# Fitting a minibinder to a Streptomyces SCP2 domain

The surface this binder covers is mostly helical, with a short stretch of strand and some loop alongside, and it mixes aromatic, aliphatic and charged side chains. It belongs to an SCP2 domain-containing protein from Streptomyces. Every structure and outcome here is a computed prediction, and no binding has been measured.

The target: MAARTHDFRELRKLTEGRSAEEVEAAAVEACGGVDEVLDAVFTAYRDAFDPQRAGDAQGEFQFDVTTSAGTRQYTVAVGEGRCEARRGPGAPATAVTTVGLGNLLLMAAGEVTGFRLYGKKLLTTEGDLTAAIGFKDWFVFG

The starting minibinder, 66 residues long: ELSKYIKKAIRLIQEEFKLYLKKEEKSDPDEAKRLKRKFSRFMRRVRRRRENESPDEIIEEFERLI

Modelled complex:
């Protein structure tokens, strides 16, 4: 069976009315694995990048995503009006955000803010906090 | 430690408000002025009580303000 790839717009539908655990389980089932879900999410971030909102922002934004199958690292690199997403750590990371896969999906879907997740100890971020706060505003999910 | 968690939450709130206010000043300067006053009152209240509140409660209050 060829690897399944799902559009993030389809993954957003899975978030409505669900807990983080339910969202992770549904997304993994739909995509065929945690890595497939993460590839879809970070591809969506790359594709949602708005250079006008980002302006001259620059950095390597590392995400340590905890999943039912272990922790995964992804980096979103922003600079020169461009955005790339890749597996692996920042080189070097401007900021490192740790969050569960289900909460990442809820946050990306707009069901919860990163601030609320931080307050509940479900998200942490280290490094350049000003850059990390600005990061969320550079993306428009359509 | 909780105290460290609250201090970081306050830093994050201040950075977010700076960005939010900057956008609001462009689109609606009178509203931006009102928000600045509301935020000042919010911050004074939080500073007086921060050892007795969780980061979640402080963040929730901030989100209702904006």
């Amino acid at each position: 069976m060829a690897a399944r790839t799902h559009d993030f717009r389809e993954l957003r539908k899975l978030t409505e009315g669900r807990s983080a655990e339910e969202v992770e389980a549904a997304a993994v089932e739909a995509c065929g694995g945690v890595d497939e879900v993460l590839d879809a999410v970070f591809t969506a971030y790359r594709d949602a990048f708005d250079p006008q909102r980002a302006g001259d922002a620059q950095g390597e934004f590392q995400f340590d995503v905890t999943t039912s199958a272990g922790t995964r690292q992804y980096t979103v690199a922003v600079g020169e009006g461009r955005c790339e997403a890749r597996r692996g750590p920042g080189a070097p990371a401007t900021a490192v955000t740790t969050v569960g896969l289900g909460n990442l999906l809820l946050m990306a879907a707009g069901e919860v803010t990163g601030f609320r997740l931080y307050g509940k100890k479900l998200l942490t971020t280290e490094g350049d906090l000003t850059a990390a706060i600005g990061f969320k505003d550079w993306f428009v999910f359509g | 430690e909780l105290s460290k968690y609250i201090k970081k939450a306050i830093r994050l709130i201040q950075e977010e408000f700076k960005l939010y206010l900057k956008k609001e000043e462009k689109s609606d300067p009178d509203e931006a002025k009102r928000l600045k006053r509301k935020f000042s009152r919010f911050m004074r209240r939080v500073r007086r009580r921060r050892e007795n509140e969780s980061p979640d409660e402080i963040i929730e209050e901030f989100e209702r303000l904006i």

The binder meets the target with its first and third helices. Each step mutates the current lead, the best design so far, and is judged against it.

## I59R

The binder's I59, in helix 3, rests against the target's F115 and R116. What should we expect of I59R?

Binding is likely much impaired, and the prediction cannot place the binder with confidence. Arginine probably spoils a nonpolar contact while bringing positive charge up to R116.

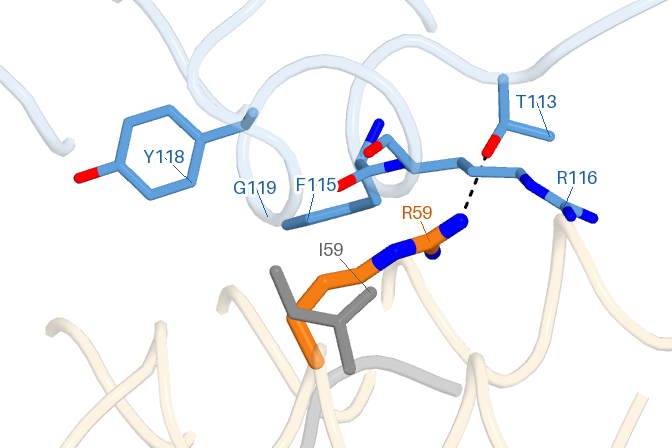
I59R beside target T113, F115, R116, Y118 and G119, with the old side chain gray, the new one orange and target residues blue. Dashes in these pictures mark polar contacts in a single prediction; the description keeps to bonds found in a majority of the models.

## S3N

The binder's S3, in the loop before helix 1, has no regular contact with the target. Is binding lower or higher after S3N?

Higher, by prediction, so N3 is carried forward. Asparagine makes no consistent contact either, leaving the gain unexplained by the interface.

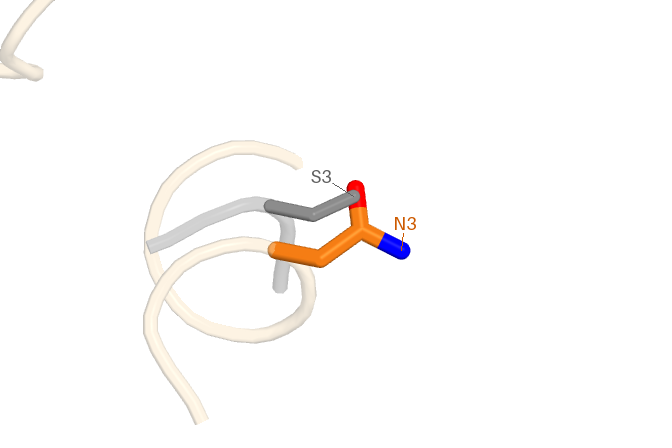
S3N, with no target residue near enough to draw.

## P55F

The binder's P55, in helix 3, only grazes the target's G119. Is it true that P55F would impair recognition?

True: predicted recognition falls sharply, and no reliable pose emerges. There may be too little room for an aromatic ring so near the target's backbone.

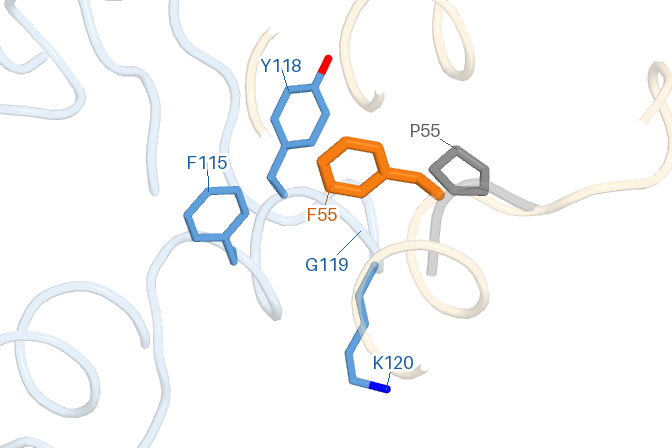
P55F laid onto the earlier design's pose, with target F115, Y118, G119 and K120.

## Y5D and E63D

In helix 1, the binder's Y5 lies against the target's Y118 and K121, with a backbone hydrogen bond to Y118. In helix 3, E63 hydrogen-bonds to the target's T113 and touches R116. Would Y5D with E63D change binding?

Yes, it is modelled as far weaker, with the binder's placement uncertain. Losing the ring or shortening the acid's reach could each hurt, and we cannot separate them.

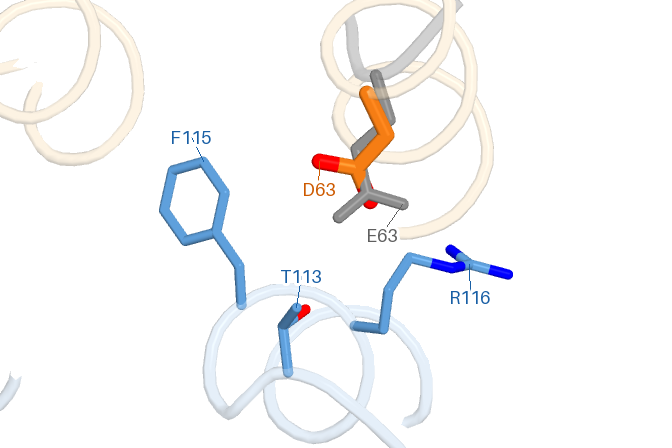
E63D near target T113, F115 and R116.

## I6E

The binder's I6, in helix 1, has no lasting contact with the target. Would I6E strengthen the grip?

No, the predicted grip weakens greatly, and the pose becomes unreliable. No lost target contact accounts for this.

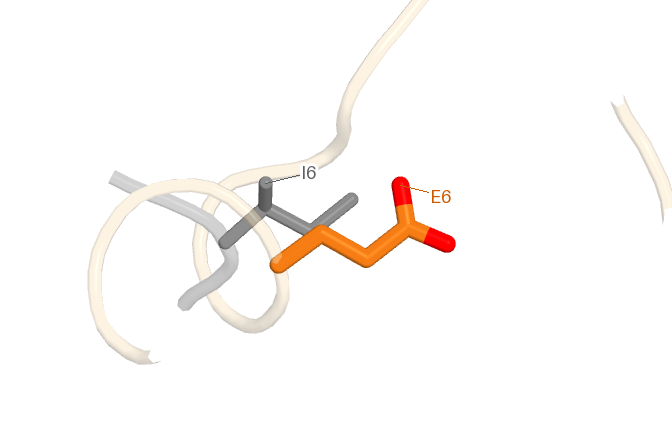
I6E, with no target residue within drawing range.

## L19Q, E24A and P55F

In the binder's helix 1, L19 leans on the target's I133, while E24 makes no regular contact. P55 still brushes the target's G119. Do L19Q, E24A and P55F together bring stronger binding?

No, computed binding drops steeply, without a trustworthy pose. P55F does as much alone, so we learn little about its companions.

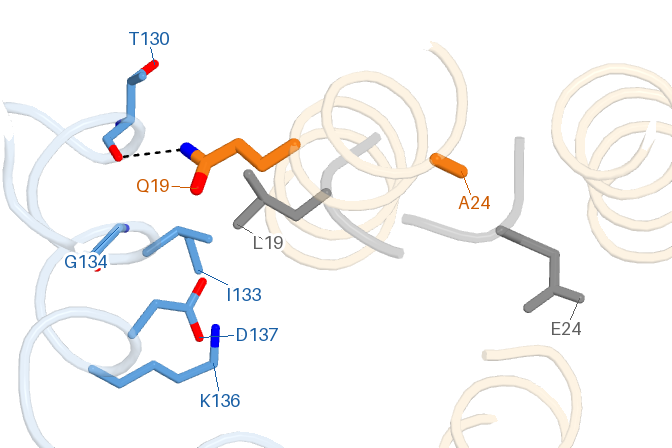
L19Q and E24A, with target T130, I133, G134, K136 and D137.

## I13V, E60R and E63K

The binder's I13, in helix 1, just reaches the target's F115. In helix 3, E60 and E63 lie against the target's R116, and E63 hydrogen-bonds to T113. How should I13V, E60R and E63K compare with the current lead?

They are likely far worse, and no convincing complex is predicted. Turning acids into bases beside R116 plausibly causes repulsion, though the valine may contribute too.

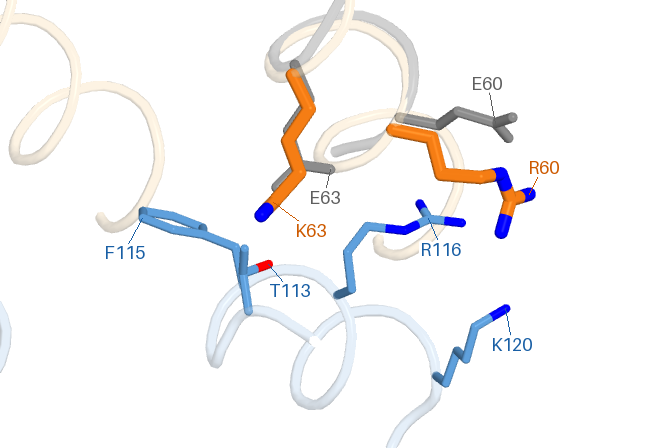
E60R and E63K laid onto the earlier design's pose, with target T113, F115, R116 and K120.

## K23R

The binder's K23, in helix 1, forms a salt bridge with the target's D137 in the starting design but holds no stable contact in the current lead. Is binding lower or higher after K23R?

Neither: the prediction is essentially the same, and lysine stays. Arginine does pair with D137, but a bridge at the rim, presumably exposed to water, may be worth little.

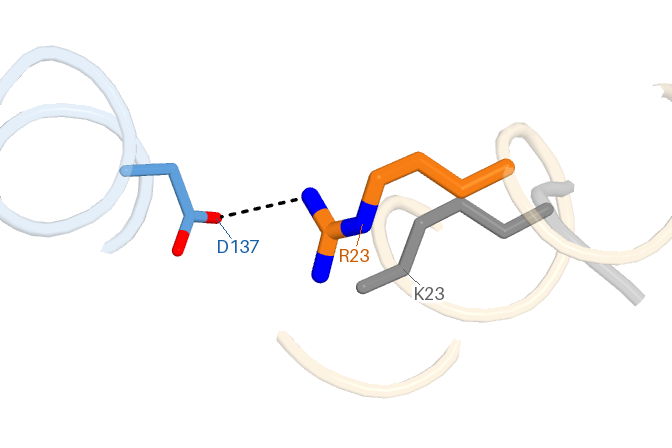
K23R with target D137.

## K4P, E15I and E16R

In the binder's helix 1, K4 has no regular target contact. E15 lies against the target's T130 and I133, and E16 touches F115 and forms a salt bridge with K136. Would K4P, E15I and E16R impair recognition?

On the contrary, predicted recognition improves greatly, and all three enter the current lead. P4 still makes no consistent contact. I15 adds the target's L129 to T130 and I133. R16 keeps F115, gains I133 and trades the K136 bridge for one with D137.

Isoleucine probably suits this greasy patch better than an acid, while arginine offers a hydrocarbon stem to the patch and a positive tip to D137. This step alone cannot divide the credit.

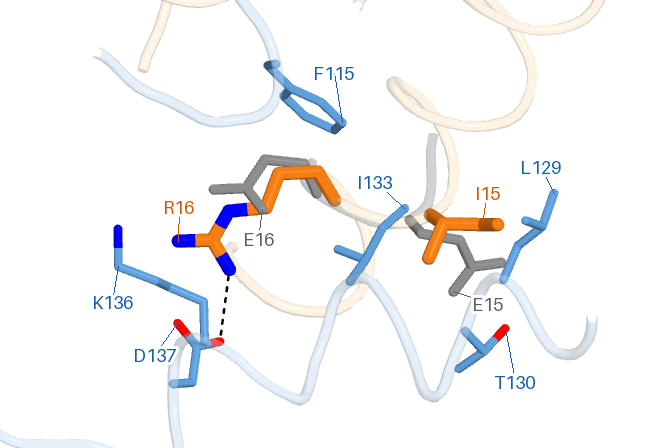
E15I and E16R among target F115, L129, T130, I133, K136 and D137.

## R16F

The binder's R16 now touches the target's F115 and I133 and pairs with D137. Would R16F leave it binding any differently?

Yes, more weakly in the prediction, so arginine stays. Phenylalanine keeps the nonpolar contacts but loses the salt bridge, suggesting that the charge matters here.

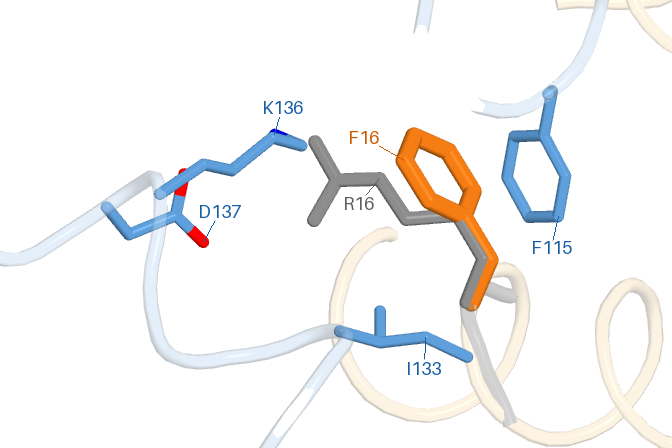
R16F with target F115, I133, K136 and D137.

## L19F, E60R and F62M

The binder's L19 meets the target's I133, while in helix 3 E60 meets R116 and F62 meets F115. Would L19F, E60R and F62M tighten the grip?

No, the modelled grip is much weaker, and the pose is in doubt. E60R again puts like charges together, but it is never tested alone, and either reshaped nonpolar contact could also be responsible.

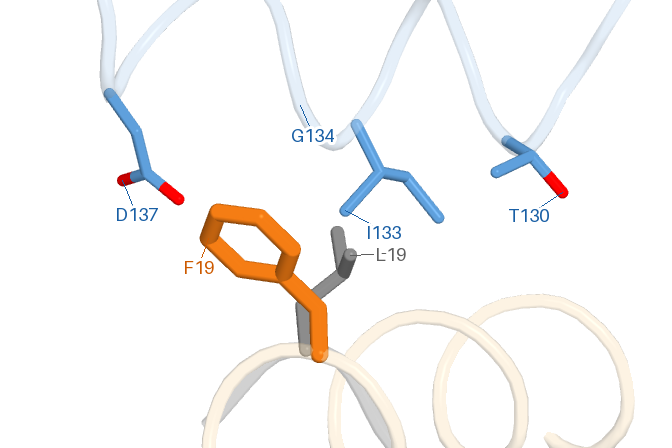
L19F laid onto the earlier design's pose, with target T130, I133, G134 and D137.

## I13V

We return to the binder's I13, at the fringe of the target's F115. Does I13V by itself bring stronger binding?

No, predicted binding weakens, and isoleucine is kept. Valine skims F115 just as lightly, so the contacts offer no explanation. The missing carbon may matter within the binder's own fold.

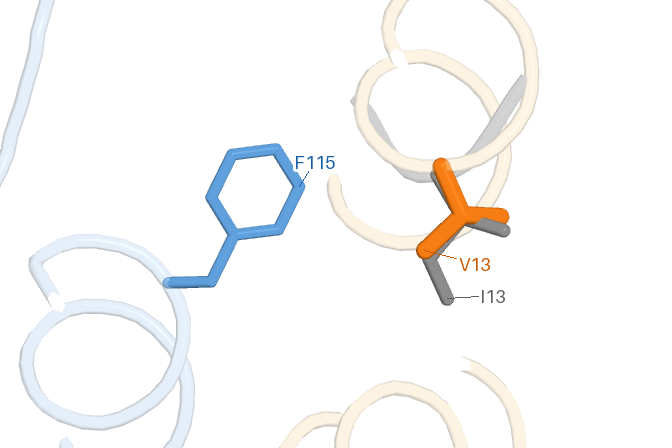
I13V near target F115.

## I15L

The binder's I15 sits against the target's L129, T130 and I133. What should we expect of I15L?

Binding is likely comparable, and the current lead is unchanged. Leucine keeps L129 and T130 but lets go of I133. Nonpolar character seems to count for more here than exact shape.

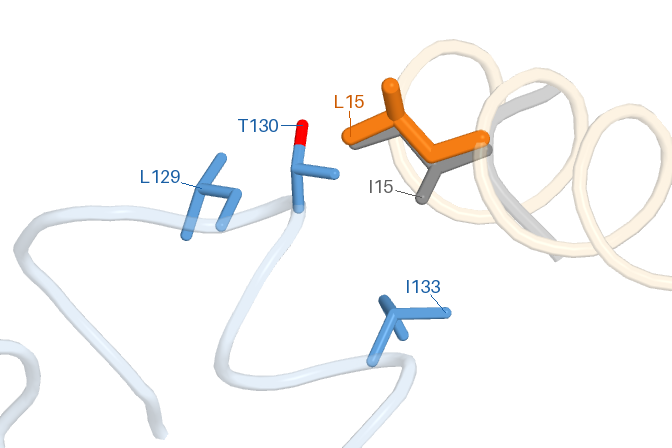
I15L with target L129, T130 and I133.

## Y5F and I6E

The binder's Y5 lies against the target's Y118 and K121 and has its backbone hydrogen bond to Y118. I6 still makes no regular contact. Is binding lower or higher after Y5F with I6E?

Higher, as predicted, and both are carried forward. F5 preserves those interactions and also reaches the target's G119, while E6 has no steady partner there. The ring may settle better without its hydroxyl, but Y5F is not tested alone.

Recall that I6E alone brings a large predicted loss in an earlier lead. Its effect apparently depends on the surrounding sequence, in a way the contacts do not reveal.

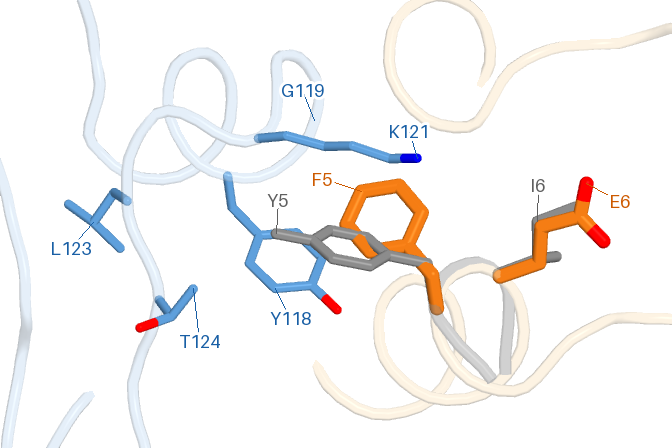
Y5F and I6E, with target Y118, G119, K121, L123 and T124.

## F5E

The binder's F5 now covers the target's Y118, G119 and K121. Is it true that F5E would impair recognition?

True, recognition is predicted to suffer, and phenylalanine stays. Glutamate forms a salt bridge with K121 but gives up the ring's packing and the backbone hydrogen bond. Elsewhere, the binder's I59 picks up Y118 and its K8 loses L129. The new charge pair seems a poor exchange for an aromatic contact.

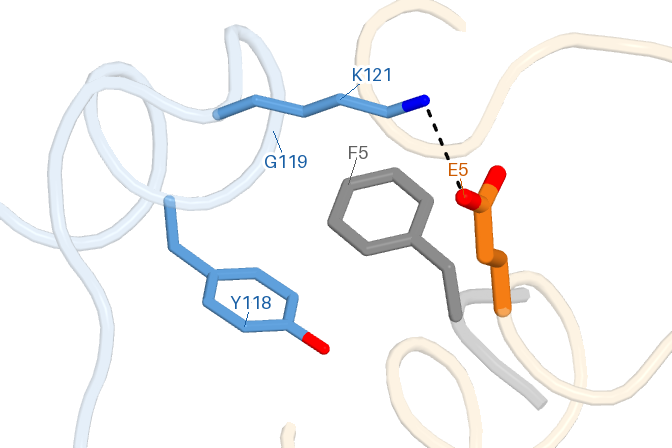
F5E beside target Y118, G119 and K121.

## K7R and L19Q

In the binder's helix 1, K7 has no persistent target contact, and L19 rests on the target's I133. Would K7R with L19Q change binding?

No, the prediction is essentially unchanged, and neither is adopted. R7 finds no regular partner, while Q19 exchanges the I133 contact for a hydrogen bond to the backbone of the target's T130. One interaction may roughly replace the other.

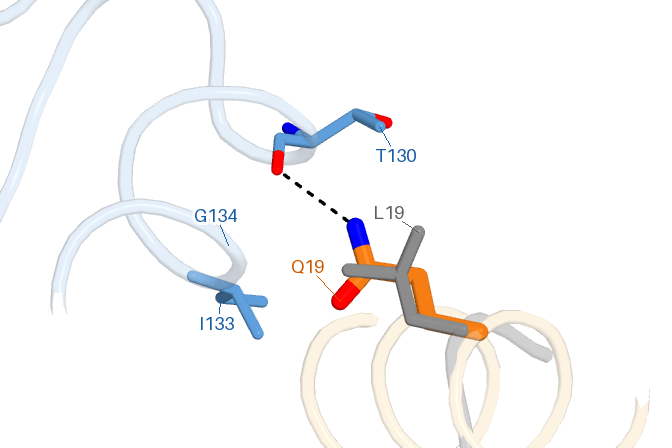
L19Q with target T130, I133 and G134.

## What this target wants from a binder

The best design carries S3N, K4P, Y5F, I6E, E15I and E16R. It is predicted to bind far better than the start, with a confidently modelled interface.

Its sequence: ELNPFEKKAIRLIQIRFKLYLKKEEKSDPDEAKRLKRKFSRFMRRVRRRRENESPDEIIEEFERLI

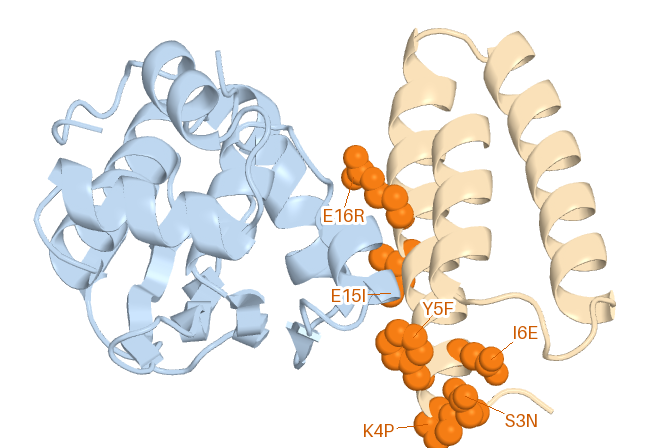
The whole final complex, with the target pale blue, the binder pale orange and side chains that differ from the start as orange spheres.

The predictions favor nonpolar cover for the target's F115, Y118, L129 and I133. On the binder, that means an aromatic ring at position 5, isoleucine or leucine at 15, and isoleucine at 59, supported by L12 and F62. Isoleucine is also preferred to valine at 13, while 19 appears to tolerate glutamine.

Around that patch, the favored design matches charges. Binder position 16 does best with arginine, which spans the nonpolar surface and reaches the target's D137. The binder's K8 pairs with the target's E126, and its acids D56, E60 and E63 face the basic region around R116 and K120, although K8 and D56 are never varied.

The predictions argue against arginine at binder position 59, a bulky ring at 55, an acid at 5 and, less certainly, positive charges at 60 and 63. They reward a salt bridge that comes with good packing, as at 16, and show no gain from one that stands alone at the rim or displaces an aromatic contact.